User: I have an antibody Fv and the protein it is meant to bind, a glutaredoxin family protein from Actinomycetota.
Target: MDVVDDVVDTREPEIVMYGADWCGDCLRAKSFLNERDIAFAYVDLVAHPEFMAAVMDRNQGARRIPVIVFPDGSHLTEPSNIDLAAKLDEMADAPGSP
Starting design, heavy chain (HC) and light chain (LC): VH: EVQLEESGPELVKPGASVKISCKASGYSFTDAVFNWLRQKPGQGLEWIGWVFDDMTKYNEKFKDKATLTADTSSSIVYMHLSSLTSDDNAVYFCTRQYELGGLGYWGEGTLLTVSS VL: DILMTQTPLSLPVSLGDQASISCRSSQSLYDQTGLTFLEWYLQKPGQSPTLLIYKVSNRASGVPDRFSGSGSGTDFTLKISRVEAEDLGVYYCFQHTFSPSTFGAGTKLEVK

Folding the sequences together gives this model.
Amino acid sequence: MDVVDDVVDTREPEIVMYGADWCGDCLRAKSFLNERDIAFAYVDLVAHPEFMAAVMDRNQGARRIPVIVFPDGSHLTEPSNIDLAAKLDEMADAPGSP
Amino acid sequence: EVQLEESGPELVKPGASVKISCKASGYSFTDAVFNWLRQKPGQGLEWIGWVFDDMTKYNEKFKDKATLTADTSSSIVYMHLSSLTSDDNAVYFCTRQYELGGLGYWGEGTLLTVSS
Amino acid sequence: DILMTQTPLSLPVSLGDQASISCRSSQSLYDQTGLTFLEWYLQKPGQSPTLLIYKVSNRASGVPDRFSGSGSGTDFTLKISRVEAEDLGVYYCFQHTFSPSTFGAGTKLEVK
Repeated sequence: MDVVDDVVDTREPEIVMYGADWCGDCLRAKSFLNERDIAFAYVDLVAHPEFMAAVMDRNQGARRIPVIVFPDGSHLTEPSNIDLAAKLDEMADAPGSP
Repeated sequence: EVQLEESGPELVKPGASVKISCKASGYSFTDAVFNWLRQKPGQGLEWIGWVFDDMTKYNEKFKDKATLTADTSSSIVYMHLSSLTSDDNAVYFCTRQYELGGLGYWGEGTLLTVSS
Repeated sequence: DILMTQTPLSLPVSLGDQASISCRSSQSLYDQTGLTFLEWYLQKPGQSPTLLIYKVSNRASGVPDRFSGSGSGTDFTLKISRVEAEDLGVYYCFQHTFSPSTFGAGTKLEVK
């Protein structure tokens, strides 16, 4: 069955991950979120090196990836799956939190 | 609020070089991406390139004309334009990029006039 | 280089009208990671451009809700539901999904 994807779902996910496909931690974090059906926008730093600024801004100038930004404006840098799970659980329990 | 202050208008002779500055103020942000653009009289906008810390990206059209640098400690970025001709007559804008979005903060523009 | 074609180049309106401006790219702006960096800017005479819309449909801070962006792939639209005098000027679309980043030629929104 051919899927004709003339219209990409452009709804903006509330979670944003900055990463690169050469980065093993980035691939692991992507897999973790996908396995849990968590929607996120993926910013590919190879295609868009200018967005490394957003990574460095959150890490006192360090180019550490992945960086995952959550709807409340907080972020995790190079998180483990345990760190990710804890953050997602915290967000699921927060009443009315943006 | 972030404001971008560009250096004032420049009147130069053909063959000269010029260095245009763009100082960010109001909120110190040492790891910001700055884009430079050009607008010739009565024409549209052209992207020259961006600078971020020690990284740059140039439109191939401008790689031999423009050199972008940043002084992150002072929140000033610079554009050096070389071998000027009347084809370089334009207003030059610096802009600061939103994180994932567009060019959210704009300088007033620097008018460059290369006299014949 | 990606060519951005805007239509119309001049759009005369009466205040209060709806306005629609089209921007078409020479190739799809769909990044394979799901993001499209397509923006709209307004430049009023003698002023610097200001950002209206980023990532196709997101309004920048302070932009009134009468402005909306839409589209995907190669076809993008800026709509103004009720044109006000402060909306007059030249509108540009801009893509930075692929380098070099490129602008459309502009659409002048002006009173009939």
Where does the antibody sit?

Advisor: On a patch made of the target's helix P49-R58, the neighbouring strand A41-D44, strand residues V16 and Y18, and loop residues E12, A47, H48, G61 and R63. HC covers the helix: W50 and M55 lie against P49, F52 against M52, A53 and M56, and D53 and D54 pair with R63. HC L100 sits among V16, Y18, V43 and F51, while HC E99 pairs with R58. LC covers the strand and H48, and its K55 pairs with E12. Binder residues are counted straight along each chain. Every structure here, and every rise, fall or lack of change in binding, is a computed estimate rather than a measurement, so real binding remains unknown.

User: The starting design is the reference, then. What happens to binding in the HC D31E + LC D31Y + LC F37R mutant?

Advisor: It likely goes down, and the model can't place the mutant confidently. In the reference, LC F37 in CDR-L1 rests on the target's H48 and F51. Arginine swaps that apolar ring for a charge, which probably suits F51 poorly. The two D31 residues, in CDR-H1 and CDR-L1, make only light contact, and the three effects can't be separated. The reference stays.

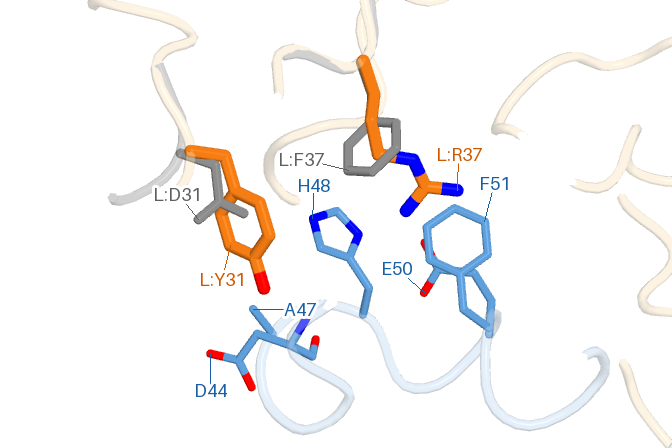
LC F37R and LC D31Y laid onto the reference pose, with old side chains gray, new ones orange and target residues D44, A47, H48, E50 and F51 blue. Each close-up shows one of several predicted models, with close polar atoms joined by dashes; only those that persist from model to model count as bonds in the text.

User: What's HC D53N + D54W + L100F likely to do to binding?

Advisor: Likely diminish it; again no reliable placement emerges. D53 and D54 in CDR-H2 both form salt bridges with the target's R63, and neither asparagine nor tryptophan carries the negative charge to do so. L100 in CDR-H3 fills an apolar spot between V16, Y18, V43 and F51, where a bulkier phenylalanine may fit less well. Which change costs most is unclear, and the starting design remains the reference.

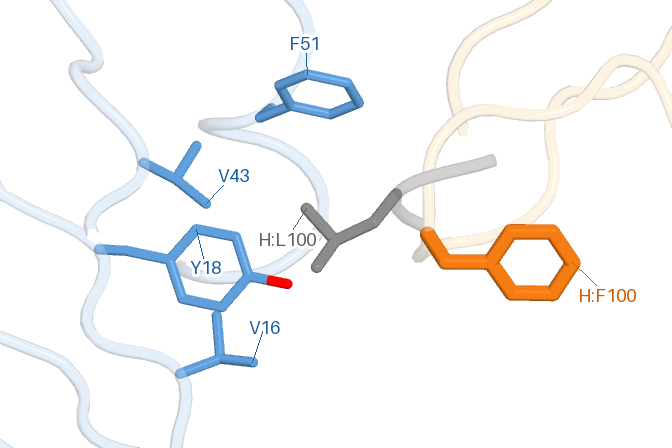
HC L100F laid onto the reference pose, beside target residues V16, Y18, V43 and F51.

User: I'd like to know whether the HC F52V mutant is expected to keep, gain or lose binding to the target.

Advisor: It is likely to lose binding. This mutation stands alone, so the predicted loss belongs to it. F52, in CDR-H2, covers the target's M52, A53 and M56 on the helix. Valine is still apolar but much smaller, so it probably covers less of that surface. The mutant has no trustworthy pose to confirm this, and F52 stays in the reference.

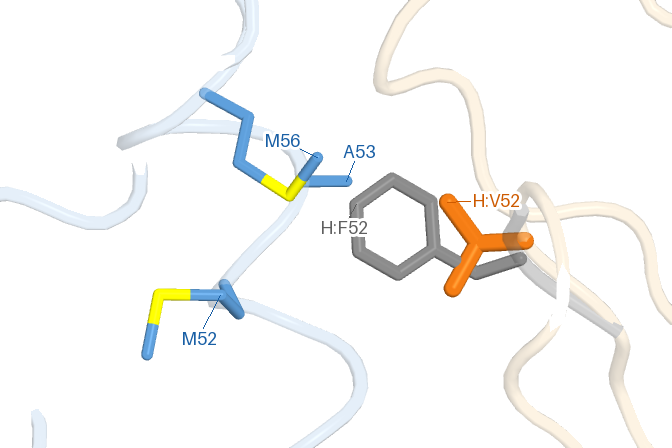
HC F52V laid onto the reference pose, beside target residues M52, A53 and M56.

User: How does the HC W50H + M55D mutant bind compared with the reference?

Advisor: It is predicted to bind more weakly than the reference. W50 lies against the target's P49 and E50, and M55 against P49, both from CDR-H2. Histidine offers a smaller ring, and aspartate puts a charge where an apolar side chain met proline; either could hurt. The pair isn't resolved into separate effects, and the model finds no dependable pose. The reference is unchanged.

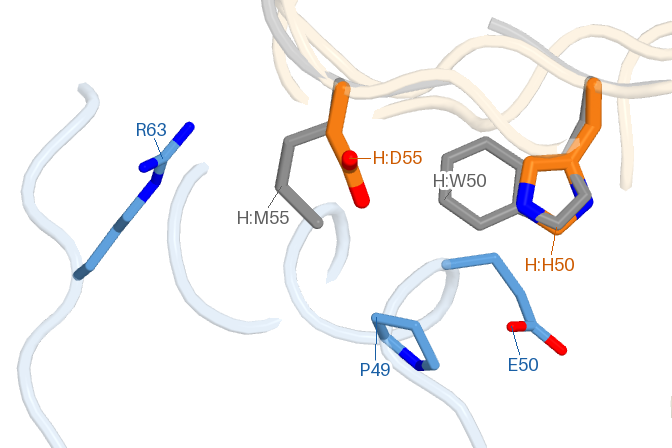
HC W50H and HC M55D laid onto the reference pose, beside target residues P49, E50 and R63.

User: Does LC T33D + L35E weaken or strengthen the association with the target?

Advisor: It is predicted to weaken it, with the binding pose left uncertain. Both residues are in CDR-L1. The T33 side chain hydrogen-bonds to the backbone of the target's Y42 and also touches that residue, while L35 rests on A41. Two new negative charges probably suit this stretch badly, especially glutamate against the small, apolar A41. Neither mutation is tested alone, and neither is carried forward.

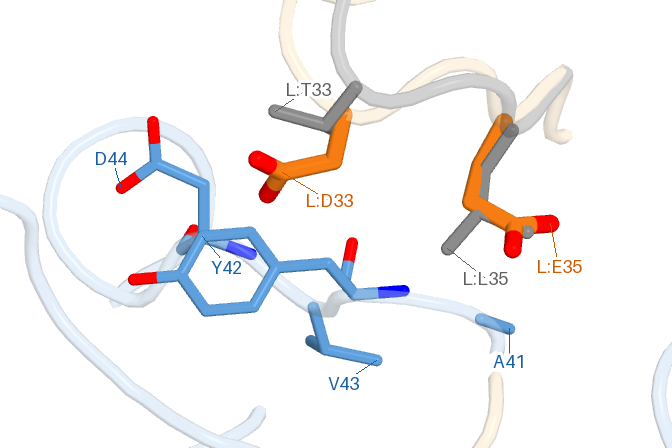
LC T33D and LC L35E laid onto the reference pose, beside target residues A41, Y42, V43 and D44.

User: Still from the starting design, what happens to binding in the HC D53I + LC K55N mutant?

Advisor: It likely goes down. The reference has a salt bridge at each site: HC D53 with the target's R63, and LC K55, in CDR-L2, with E12. Isoleucine and asparagine are uncharged, so neither can replace its salt bridge, a plausible reason for the loss. The share of each is unknown, the mutant's pose is unreliable, and the reference holds.

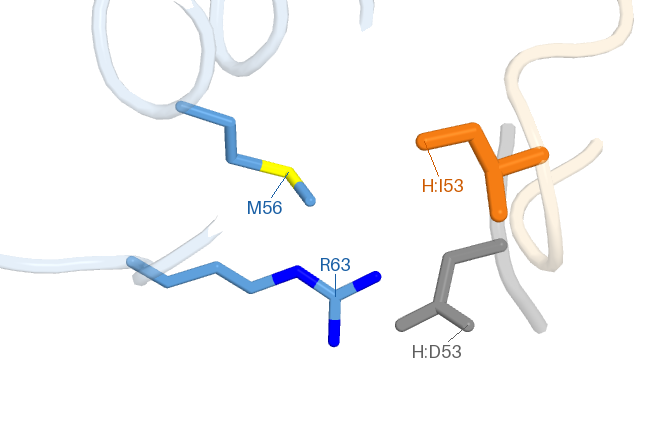
HC D53I beside target residues M56 and R63.

User: What is HC D31S + LC T97F likely to do?

Advisor: Likely diminish binding. HC D31, in CDR-H1, lightly touches the target's A53, M56, D57 and G61. LC T97, in CDR-L3, hydrogen-bonds to H48 through its own backbone. Phenylalanine could still offer that backbone, but its bulk may disturb the loop. With no confident placement and two mutations at once, serine at HC 31 can't be judged. The reference stays.

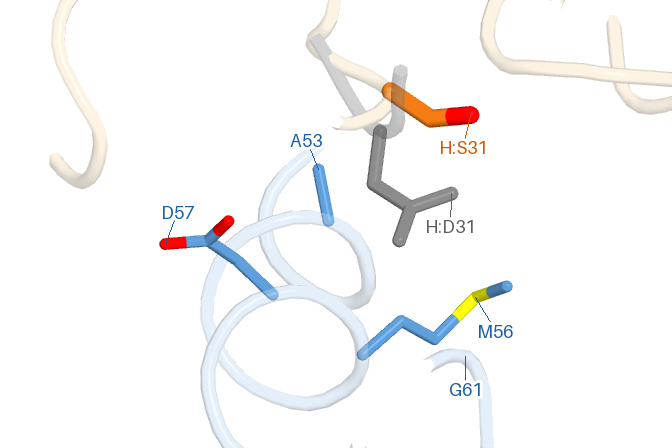
HC D31S laid onto the reference pose, beside target residues A53, M56, D57 and G61.

User: Is the HC V33I mutant expected to keep, gain or lose binding?

Advisor: It is likely to lose binding. V33, in CDR-H1, sits against the target's E50. Isoleucine is equally apolar and only slightly larger, so tight space is the likeliest explanation, though the model gives no firm pose to show a clash. As a single mutation, it does carry the predicted loss itself. V33 is retained.

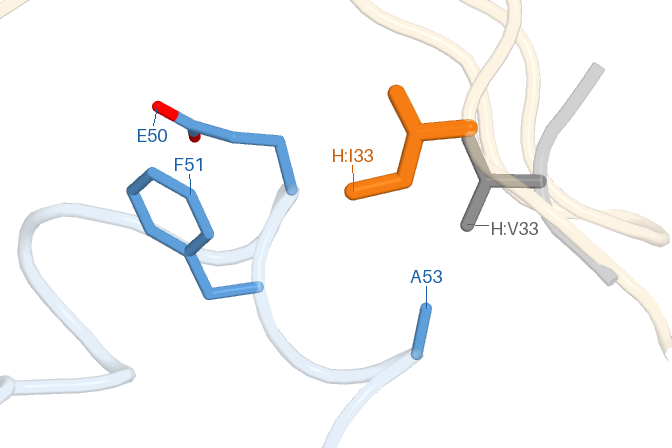
HC V33I beside target residues E50, F51 and A53.

User: And LC T97F by itself, compared with the reference?

Advisor: It is predicted to bind more weakly than the reference. So phenylalanine at this CDR-L3 position is unfavorable even without a partner mutation. The original T97 meets the target's H48 through a backbone hydrogen bond, and the large ring may disturb that approach, but the mutant's pose is too uncertain to tell. T97 stays.

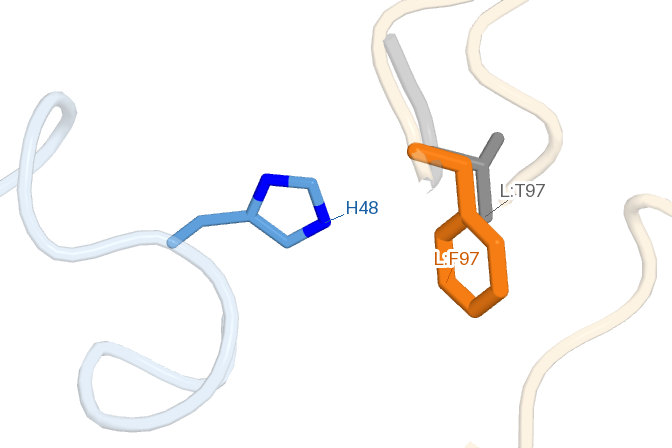
LC T97F laid onto the reference pose, beside target residue H48.

User: Does HC Q97R + LC G34L weaken or strengthen the association?

Advisor: It is predicted to strengthen it, and both mutations enter the reference. HC Q97, in CDR-H3, grazes the target's E50 and F51; R97 grazes only F51. LC G34, in CDR-L1, has no steady contact, whereas L34 lightly reaches F40 and Y42. The whole pose shifts: HC M55 gains contact with M52, but HC E99 loses its hydrogen bond to Y18 and comes near the like-charged D57. These mixed changes don't explain the gain, nor say which mutation brings it.

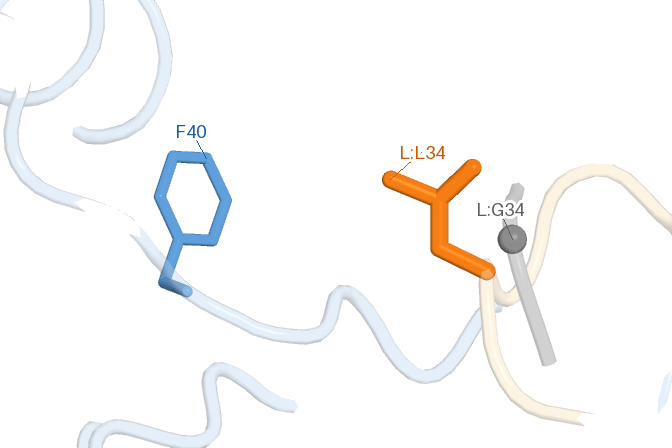
LC G34L beside target residue F40.

User: From this new reference, what happens to binding in the HC D31I mutant?

Advisor: It likely goes up. In the shifted pose, D31 lies against the target's D57, negative beside negative. I31 touches A53, M56 and D57 instead. Removing the like-charge contact and adding an apolar one on the helix probably helps, and here the gain belongs to a single mutation. HC F52 also regains M52, and HC Y98 now touches D57. I31 joins the reference.

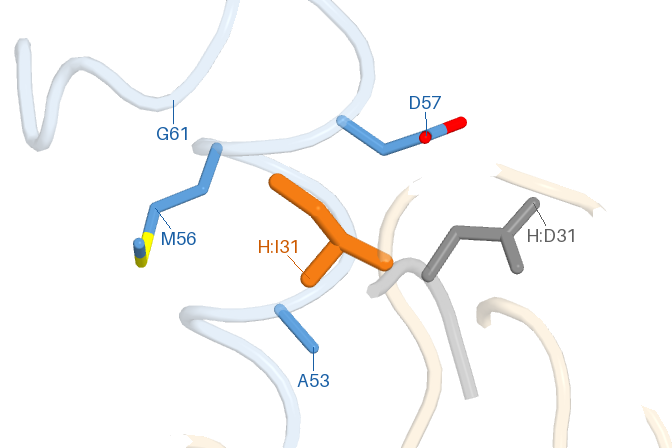
HC D31I beside target residues A53, M56, D57 and G61.

User: What's LC Y30M + T33I likely to do to binding?

Advisor: Likely diminish it, and by a large margin. Both are in CDR-L1. Position 30 has no steady contact before or after, and I33 still touches the target's Y42 as T33 did. The pose moves, however: HC D53 loses its salt bridge with R63, HC Y98 its contact with D57, and HC E99 its contact with A54. Isoleucine gives up threonine's polar hydroxyl, but the contacts don't show whether that drives the shift. The reference keeps Y30 and T33.

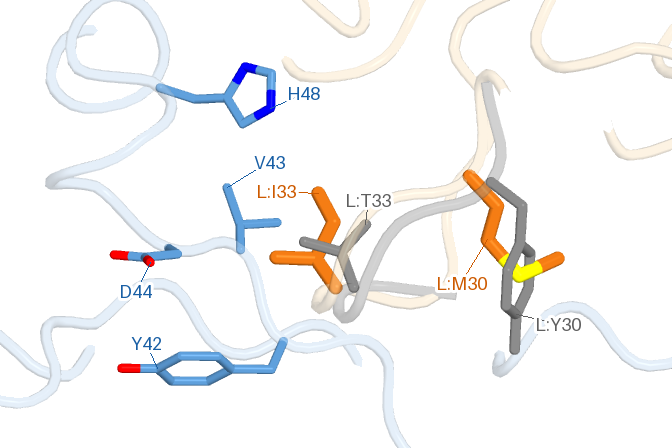
LC T33I and LC Y30M, with the old binder laid onto the new pose, beside target residues Y42, V43, D44 and H48.

User: Is HC Y98F + LC Y30H + LC T97L expected to keep, gain or lose binding?

Advisor: It is likely to lose binding. HC Y98, in CDR-H3, hydrogen-bonds to the target's D57; phenylalanine lacks the hydroxyl and only grazes it. That may contribute, but three mutations change together. LC L97 keeps the backbone hydrogen bond to H48, LC H30 makes no steady contact, and HC L100 even gains V16. None of the three is carried forward.

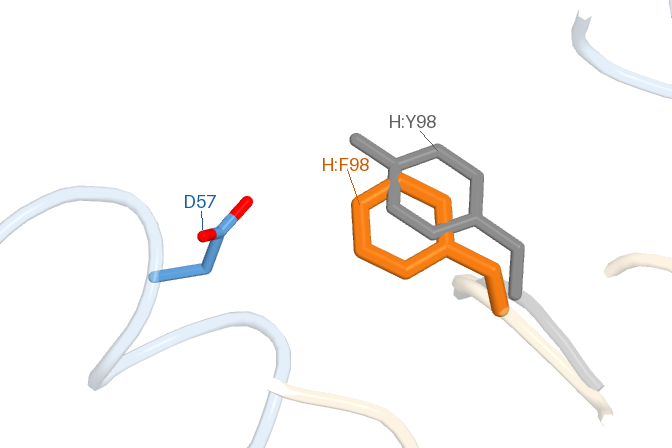
HC Y98F, with the old binder laid onto the new pose, beside target residue D57.

User: How does HC F52M + LC H96F bind compared with the reference?

Advisor: It is predicted to bind more tightly than the reference. HC M52 still covers the target's M52, A53 and M56, so a long, flexible apolar side chain can stand in for the ring. LC H96, in CDR-L3, only brushes H48, E50 and F51, while F96 rests firmly on F51, a plausible apolar, aromatic match. HC R97 also settles on F51, and HC D53 on M56. The credit can't be divided; both mutations are adopted.

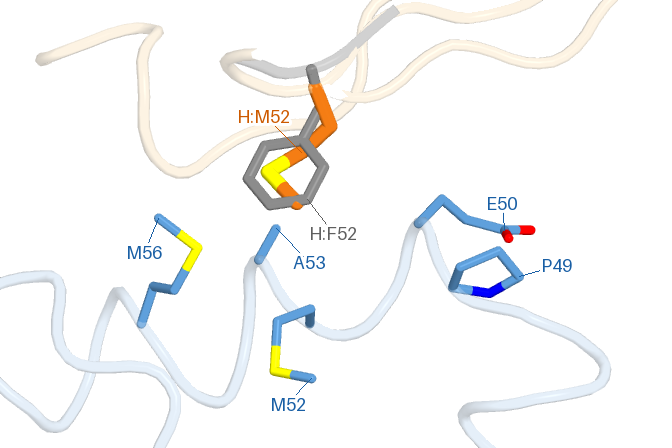
HC F52M beside target residues P49, E50, M52, A53 and M56.

User: Does HC L100M + LC F96Y weaken or strengthen the association?

Advisor: It is predicted to weaken it severely, with no pose the model trusts. HC L100 touches the target's Y18, V43 and F51, and LC F96 touches F51, so both mutations alter the apolar contacts around one residue. Tyrosine adds a polar hydroxyl there, and methionine changes the shape; either might matter. The reference keeps L100 and F96.

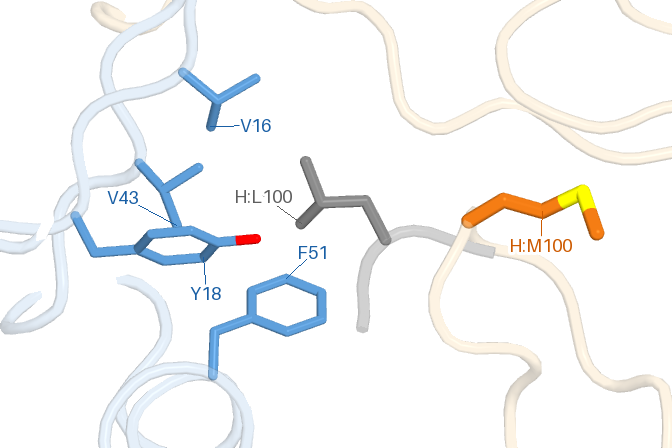
HC L100M laid onto the reference pose, beside target residues V16, Y18, V43 and F51.

User: What happens to binding in the HC Y98K + LC D31S + LC F37L mutant?

Advisor: It likely goes up, and all three mutations are kept. HC K98 gives up the hydrogen bond to the target's D57 and finds no steady contact. LC S31 grazes H48, and LC L37 holds F51 but drops H48. Elsewhere, LC T33 gains a backbone-to-backbone hydrogen bond with D44 and touches A47, and HC L100 regains V16. Against that, HC W50 loses P49, HC D53 its salt bridge with R63, and HC R97 its contact with F51. The gain can't be pinned on any one mutation.

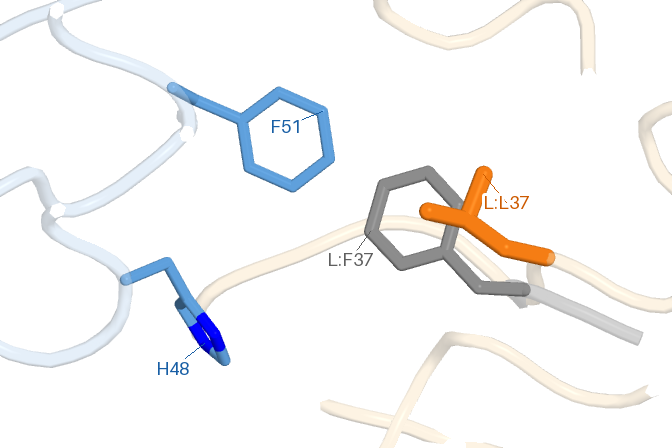
LC F37L beside target residues H48 and F51.

User: Which design comes out on top?

Advisor: This last mutant, predicted to be far better than the starting design and with a confidently modelled interface. It combines HC D31I, F52M, Q97R and Y98K with LC D31S, G34L, F37L and H96F.
Final design: VH: EVQLEESGPELVKPGASVKISCKASGYSFTIAVFNWLRQKPGQGLEWIGWVMDDMTKYNEKFKDKATLTADTSSSIVYMHLSSLTSDDNAVYFCTRRKELGGLGYWGEGTLLTVSS VL: DILMTQTPLSLPVSLGDQASISCRSSQSLYSQTLLTLLEWYLQKPGQSPTLLIYKVSNRASGVPDRFSGSGSGTDFTLKISRVEAEDLGVYYCFQFTFSPSTFGAGTKLEVK

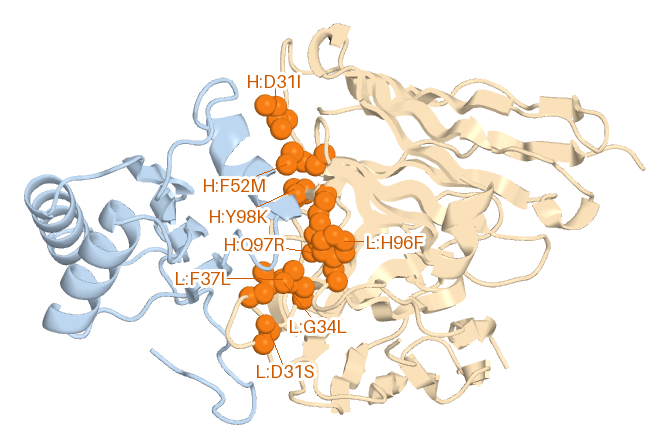
The whole final complex, target pale blue and binder pale orange, with side chains that differ from the start shown as orange spheres.

User: So what does this target want from a binder?

Advisor: The predictions favor an apolar core with charges at its edges. F51 is the centre: HC L100 and LC L34, L37 and F96 all meet it in the final model. Keep leucine at HC 100, since both mutants that change it are predicted to lose, though always alongside other mutations. At LC 37, an apolar side chain looks safer than arginine.

Over the target's A53 and M56, HC 31 favors isoleucine over aspartate, the clearest single gain. HC 52 needs apolar reach: phenylalanine and methionine both serve, while valine falls short. Keep valine at HC 33, where even isoleucine is predicted to cost binding, and keep W50 and M55 near E50 and P49, with the caution that those two are only tested together.

At the edges, match charges: an acid at HC 54 for R63, E99 for R58, and LC K55 for E12. HC D53 is less clear-cut, because its salt bridge disappears in the best design while the aspartate itself remains. In CDR-L1, keep T33, which meets D44 and H48 in the final model; both mutants that replace it are predicted to lose, again in combinations. Avoid phenylalanine at LC 97, which fails even alone, and avoid placing an acid against D57. HC 98 stays open: losing tyrosine's hydrogen bond accompanies one predicted loss and one predicted gain.